# A nanobody against a Prevotella DUF4248 protein

A largely helical surface that mixes aromatic, aliphatic and charged side chains poses a problem of balance: a binder has to cover nonpolar groups while leaving polar ones a partner or access to water. Here that surface belongs to a DUF4248 domain-containing protein from Prevotella, and the binder is a 119-residue nanobody. Nothing has been measured, and all structures and effects on binding are predictions.

Target sequence, possibly a single domain of the protein: MNDFEIRSYTKKDLALRYFPSATPHTAVNRLMSWICRCQPLTAALAKQGYRKTSKWFSAREVRLIVEYLGGP

Starting nanobody: EVQLVESGGGLVQAGGSLRLSCAASGFTFSNYAMYWYRQAPGKQRVVVASIASFGLTNYSNSVKGRFTISRDNAKNTVYLQMNSLKPEDTAVYYCARNSIRGGELYPHWGQGTQVTVSS

Predicted structure:
């Protein structure tokens, strides 16, 4: 059962949802690598005002990540 | 099983228009962003346009202003309206969505539909 909730998350918390067995640092690096390799997602996030230096994703940004990559 | 079936391709004169369709099945269509890619002869497959479930769109610079992506979630269908077509738009056009498999981003592709633009 997938009970993942669309809401805001820190980058760490969202990344650990995708990679629960990884360290937080490794999980964040992997998630950010997936996002960067998905150019339409990168463009969509930029249109929402996302900045690479942010420590969190808004609910709308999380929705985009899930739509473009699939859910955790 | 994810299935994506493209249609609407064909031969058209430069300056003409075509509308591509992609019928989707085997997944909850409204949960995914949908893409159109194209592959010109001898080139790699590249993104043309994308659309989120709530209508947020993005386009490559080469098609911006000429192509319009849209979706109908009730019909599980994504469209590409192609206007002011140029010979450079000649390619096989693919409908796509992504998933995660084995820690990898894994695109699901349709069979593609050929678009040929003659001068």
């Amino acid at each position: 059962m997938n009970d993942f909730e669309i809401r805001s998350y820190t980058k760490k918390d969202l990344a650990l949802r995708y990679f629960p067995s990884a360290t937080p640092h490794t999980a964040v690096n992997r998630l950010m690598s997936w996002i960067c390799r998905c150019q339409p997602l990168t463009a969509a996030l930029a249109k929402q005002g996302y900045r690479k230096t942010s420590k969190w994703f808004s609910a709308r940004e999380v929705r985009l990540i899930v739509e473009y990559l699939g859910g955790p | 099983e994810v299935q994506l079936v493209e249609s609407g391709g064909g031969l058209v004169q430069a300056g003409g228009s075509l509308r591509l369709s992609c019928a989707a099945s085997g997944f909850t269509f409204s949960n995914y962003a949908m893409y159109w890619y194209r592959q010109a002869p001898g080139k790699q497959r590249v993104v043309v346009a994308s659309i989120a479930s709530f209508g947020l769109t993005n386009y490559s610079n080469s098609v911006k202003g000429r192509f319009t992506i849209s979706r109908d979630n009730a019909k599980n269908t994504v469209y590409l309206q192609m206007n002011s077509l140029k010979p450079e738009d000649t390619a096989v056009y693919y409908c796509a969505r992504n998933s995660i498999r084995g820690g990898e981003l894994y695109p699901h592709w349709g069979q593609g539909t050929q678009v040929t633009v003659s001068s």

Numbering runs sequentially along each chain and follows no antibody scheme. Each variant is made from, and compared with, the best design so far, called the reference. The first reference is the starting nanobody, which cannot be placed reliably on the target.

## Positions in CDR2 and CDR3

Predicted affinity for the E104L variant goes down. The mutation exchanges a carboxylate in CDR3 for a hydrocarbon side chain, but neither design has a dependable pose from which to read the cause.

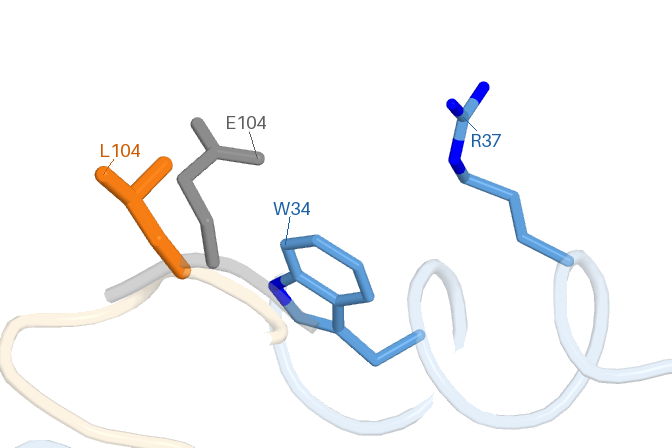
E104L near target Trp34 and Arg37, with the old side chain gray, the new one orange and target residues blue. In every panel, a dashed line is a polar contact in that particular model; the text follows the consensus of the predictions, so the two can differ.

With N98D, also in CDR3, modelled binding falls. Aspartate keeps the shape of asparagine while replacing its hydrogen-bond donor with a negative charge. The placement remains uncertain, so no particular contact can be blamed.

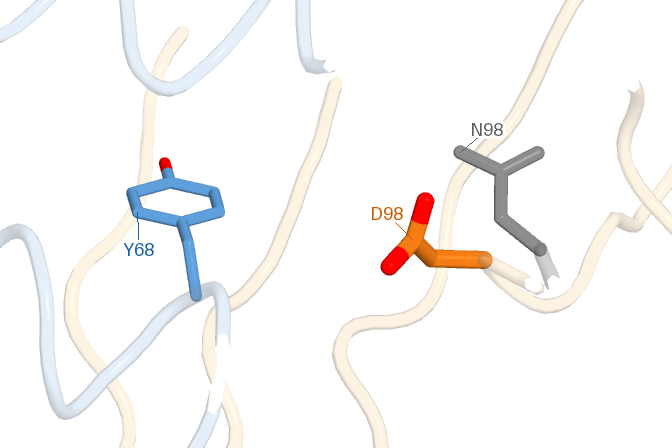
N98D near target Tyr68, with the old binder laid onto the new pose.

The S50M variant shows poorer predicted binding. A small hydroxyl side chain at the start of CDR2 becomes a long, flexible thioether, again without trustworthy contacts to explain the effect.

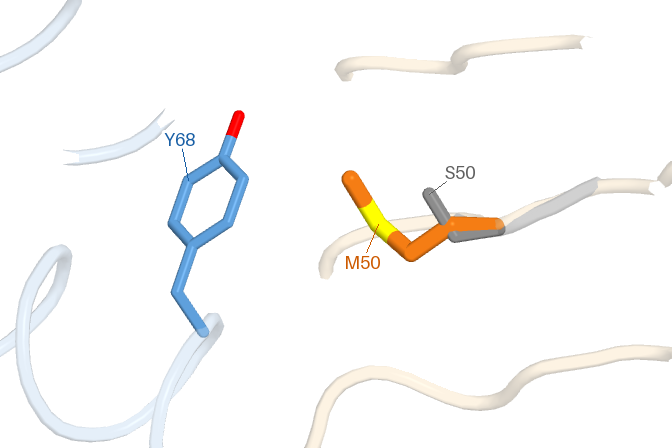
S50M near target Tyr68, with the old binder laid onto the new pose.

According to the prediction, the F54T variant binds about as well as the reference. Replacing this CDR2 ring with a small polar side chain leaves the pose unresolved, and Phe54 is retained.

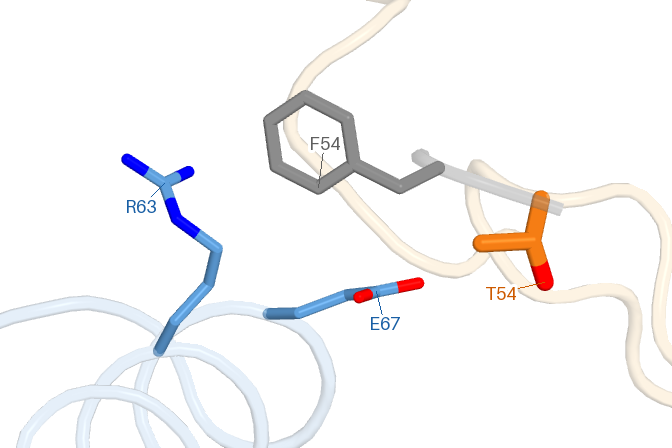
F54T near target Arg63 and Glu67.

For S53Y together with L105V, predicted affinity goes down. One mutation adds a bulky ring to CDR2 and the other shortens a nonpolar side chain in CDR3. Their effects cannot be separated or traced to contacts, and the starting design remains the reference.

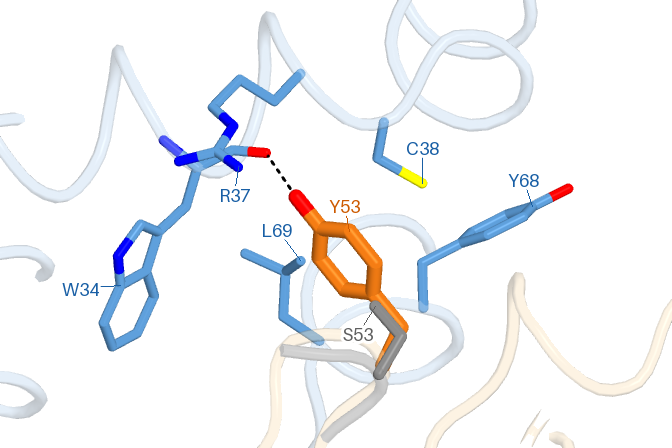
S53Y with target Trp34, Arg37, Cys38, Tyr68 and Leu69, the old binder laid onto the new pose.

## CDR1 and the neighbouring loops

With Y35H, computed binding goes up. The nanobody now adopts a well-defined pose, in which His35 of CDR1 rests against target Pro40 and Tyr68. The smaller imidazole may fit where a tyrosine is too long, while still offering a flat face to both target rings. This variant becomes the reference.

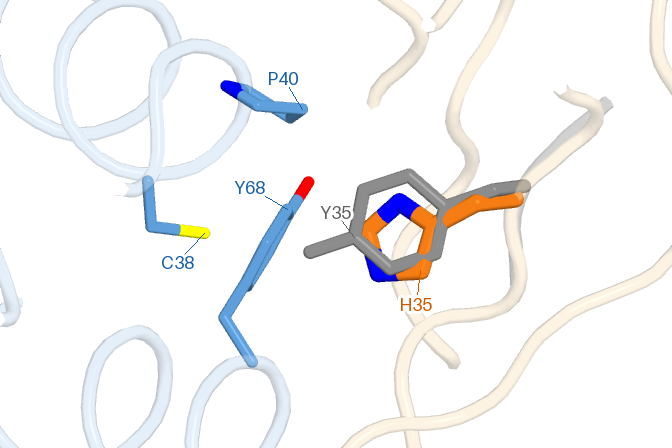
Y35H near target Cys38, Pro40 and Tyr68.

The variant combining A33T and I100Q shows much poorer predicted binding. In the reference, Ala33 of CDR1 lies against target Glu67 and Tyr68 and shares a main-chain hydrogen bond with Glu67. Ile100 of CDR3 contacts target Tyr18, Trp34 and Leu69, with a main-chain bond to Leu69. The variant loses its defined pose. Branching at 33 could crowd a close approach, or an amide at 100 could suit its nonpolar surroundings poorly.

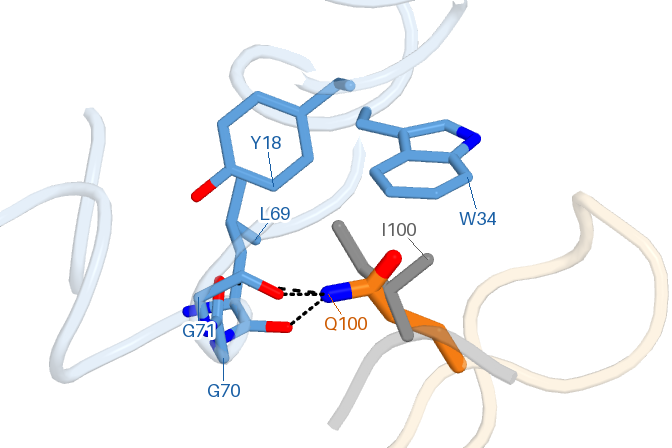
I100Q near target Tyr18, Trp34, Leu69, Gly70 and Gly71.

The I100E variant is predicted to bind far worse than the reference. This single mutation is enough to leave the nanobody without a reliable placement. A likely reason is that a carboxylate must shed water to sit against target Tyr18, Trp34 and Leu69, which offer no opposite charge in return.

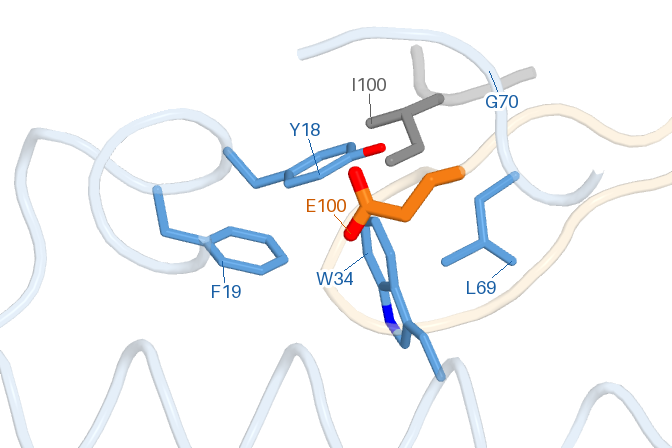
I100E with target Tyr18, Phe19, Trp34, Leu69 and Gly70, the variant laid onto the earlier design's pose.

Predicted affinity for A33M with T57Q drops sharply. Both positions use their backbone in the reference, Ala33 bonding to target Glu67 and Thr57 of CDR2 to target Lys47, and the variant has no dependable pose. Methionine may be too large for the approach to Glu67, though Gln57 could also be responsible. The reference still carries only Y35H.

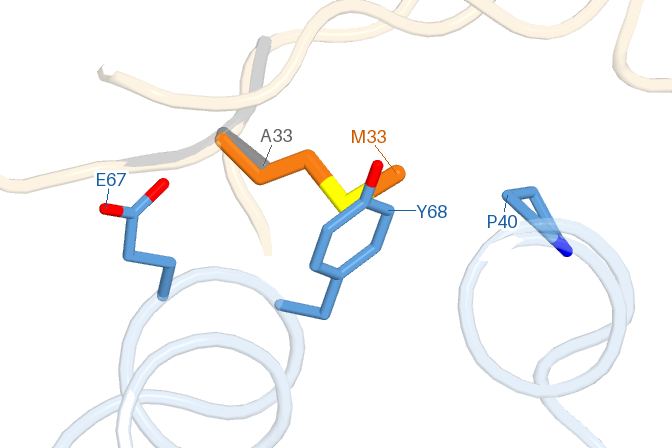
A33M with target Pro40, Glu67 and Tyr68, the variant laid onto the earlier design's pose.

## The flanks of CDR2 and CDR3

When N58Y and P107A are made together, modelled binding rises. Asn58 of CDR2 touches and hydrogen-bonds to target Lys47, whereas Tyr58 lies across target Gln39, Pro40 and Ala43, plausibly covering more of that helix. Position 107 in CDR3 makes no consistent contact as either proline or alanine.

Elsewhere, binder Ser50, Ala52 and Leu105 gain contacts with target Pro40, Tyr68 and Trp34, respectively, while binder Asn98 loses its hydrogen bond to the Tyr68 backbone. This comparison alone cannot divide the credit, and both mutations enter the reference.

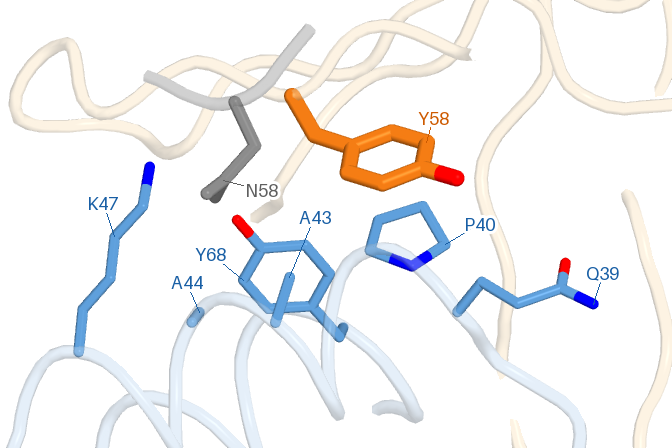
N58Y near target Gln39, Pro40, Ala43, Ala44, Lys47 and Tyr68.

On this background, the E104L variant shows essentially unchanged predicted binding. Glutamate and leucine both only graze target Trp34, so the added hydrocarbon probably buries little surface. Binder Phe54 gains contact with target Arg63 and Asn98 regains its bond to target Tyr68, but Ile100 loses its main-chain bond to target Leu69. The mutation is not kept.

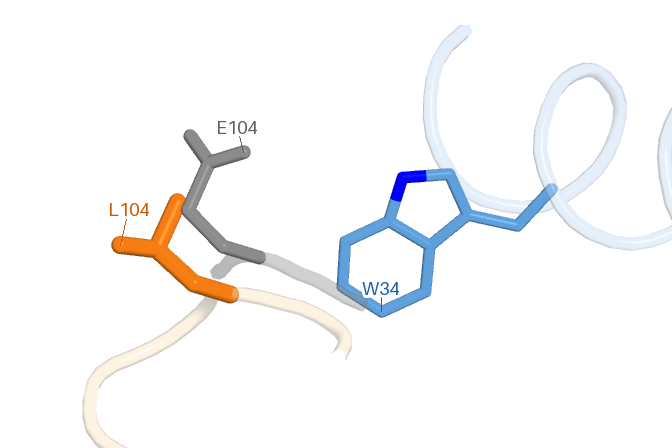
E104L beside target Trp34.

According to the prediction, Y58W binds much as the reference does. The indole keeps the contacts with target Gln39 and Pro40 but gives up Ala43. Binder Asn98 recovers its bond to target Tyr68, while Thr57 loses its bond to target Lys47. The larger ring brings no evident advantage, and Tyr58 stays.

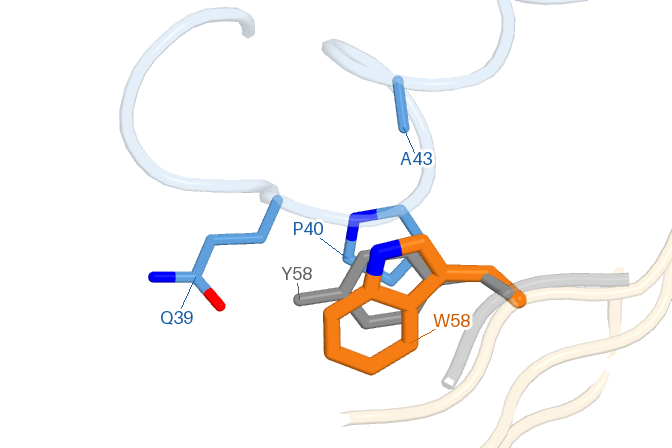
Y58W near target Gln39, Pro40 and Ala43.

Predicted affinity for Y58L with E104Y falls steeply. The pair removes the ring covering target Gln39, Pro40 and Ala43 and adds one at a position that only brushes target Trp34. The pose becomes uncertain. Leucine may be a poor substitute for a flat ring, but a penalty from Tyr104 cannot be excluded.

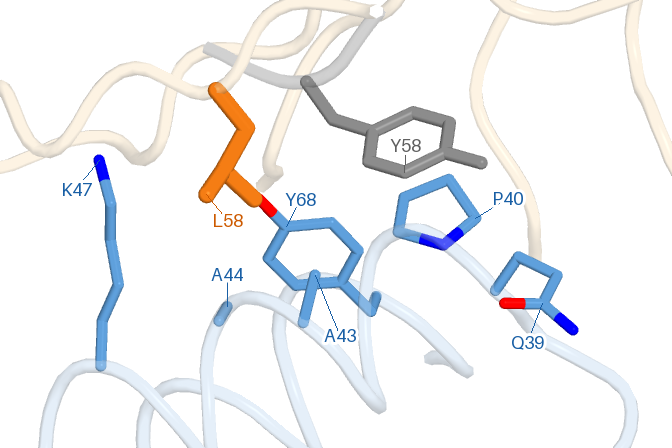
Y58L near target Gln39, Pro40, Ala43, Ala44, Lys47 and Tyr68.

With the reversion Y58N, computed binding goes down. Asparagine restores the hydrogen bond to target Lys47 and touches Ala43, but no longer covers Gln39 or Pro40. Because binder Ala107 remains, this variant isolates a contribution from Tyr58, and it suggests that ring packing is worth more here than the bond to lysine.

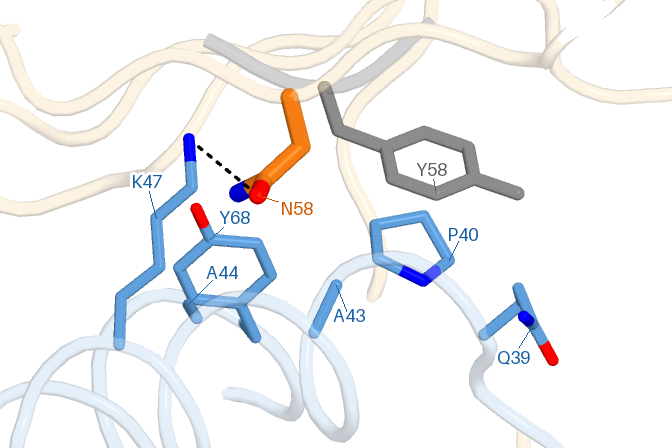
Y58N near target Gln39, Pro40, Ala43, Ala44, Lys47 and Tyr68.

The variant pairing F54Y with Y58F shows about the same predicted binding. The ring at 54 shifts its contact from target Leu64 to Arg63, while the ring at 58 keeps target Pro40 and Ala43 and loses Gln39. Unless the two effects cancel, the hydroxyl matters little at either position. Neither mutation is carried forward.

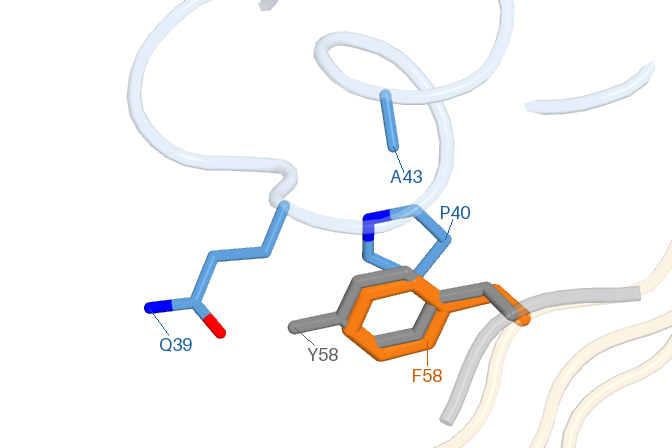
Y58F near target Gln39, Pro40 and Ala43.

## CDR3 position 100

The I100V variant is predicted to bind the target better than the reference. Ile100 contacts target Tyr18 and Leu69 in that reference, whereas Val100 contacts Tyr18 and Trp34. The main-chain bond to Leu69 passes from binder position 100 to Ser99. Binder Asn98 now touches Leu69 and bonds to the backbone of target Tyr68, although Thr57 loses its bond to target Lys47.

Valine remains branched and nonpolar but is one carbon smaller, which may let the loop settle more favorably along the target backbone. The variant becomes the reference.

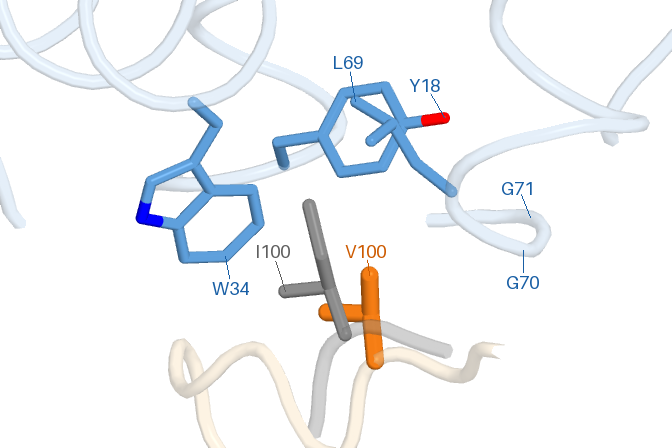
I100V near target Tyr18, Trp34, Leu69, Gly70 and Gly71.

Predicted affinity for V100N goes down. Asparagine leaves target Tyr18 and Trp34 and makes only glancing contact with Leu69, Gly70 and Gly71. Target Leu69 loses both its packing with binder Asn98 and its bond to Ser99, and binder His35 loses contact with target Pro40. Since asparagine is close to valine in size, its polarity is the likelier cause. Val100 is retained.

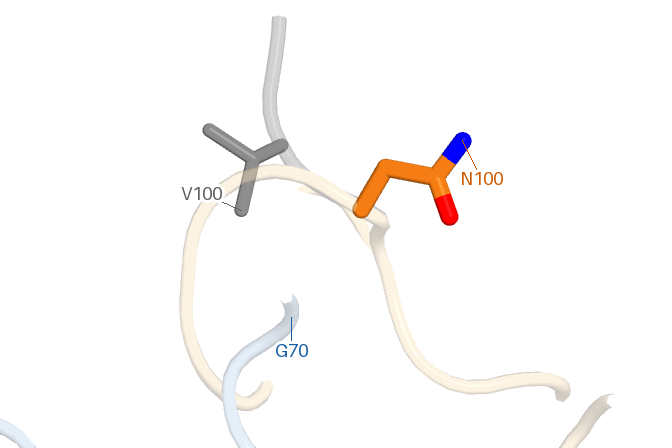
V100N near target Gly70, with the old binder laid onto the new pose.

## The whole interface

The best design carries Y35H, N58Y, I100V and P107A. It has a confidently modelled interface and is predicted to bind far better than the starting nanobody.

Final nanobody: EVQLVESGGGLVQAGGSLRLSCAASGFTFSNYAMHWYRQAPGKQRVVVASIASFGLTYYSNSVKGRFTISRDNAKNTVYLQMNSLKPEDTAVYYCARNSVRGGELYAHWGQGTQVTVSS

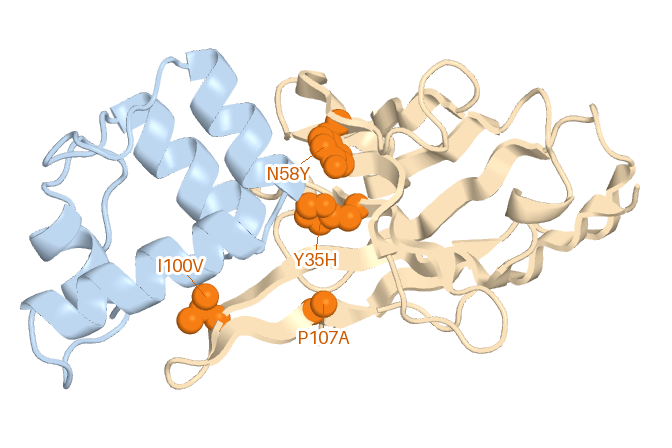
The final complex, with the target pale blue, the binder pale orange and side chains that differ from the start as orange spheres.

The predictions favor a binder that covers two largely nonpolar patches. Around target Pro40 and Tyr68, they prefer histidine to tyrosine at binder position 35, along with an aromatic ring at 58, where tyrosine, tryptophan and probably phenylalanine serve similarly. Binder Val47, Ser50 and Ala52 add packing on this patch, while Phe54 reaches target Leu64 and Leu56 meets target Ala44 and Lys47. Around target Tyr18, Trp34 and Leu69, they favor a compact hydrophobic residue at binder position 100, valine ahead of isoleucine, with Leu105 alongside.

Hydrogen bonds join binder Ala33 and Ser53 to target Glu67, Asn98 to the backbone of target Tyr68, and Ser99 to that of target Leu69. Keeping position 33 small is prudent, although larger residues appear there only in double mutants. Leucine at 104 brings no predicted gain, and Ala107 has no demonstrated role of its own. The clearest things to avoid are an acidic or polar side chain at 100 and the loss of the ring at 58.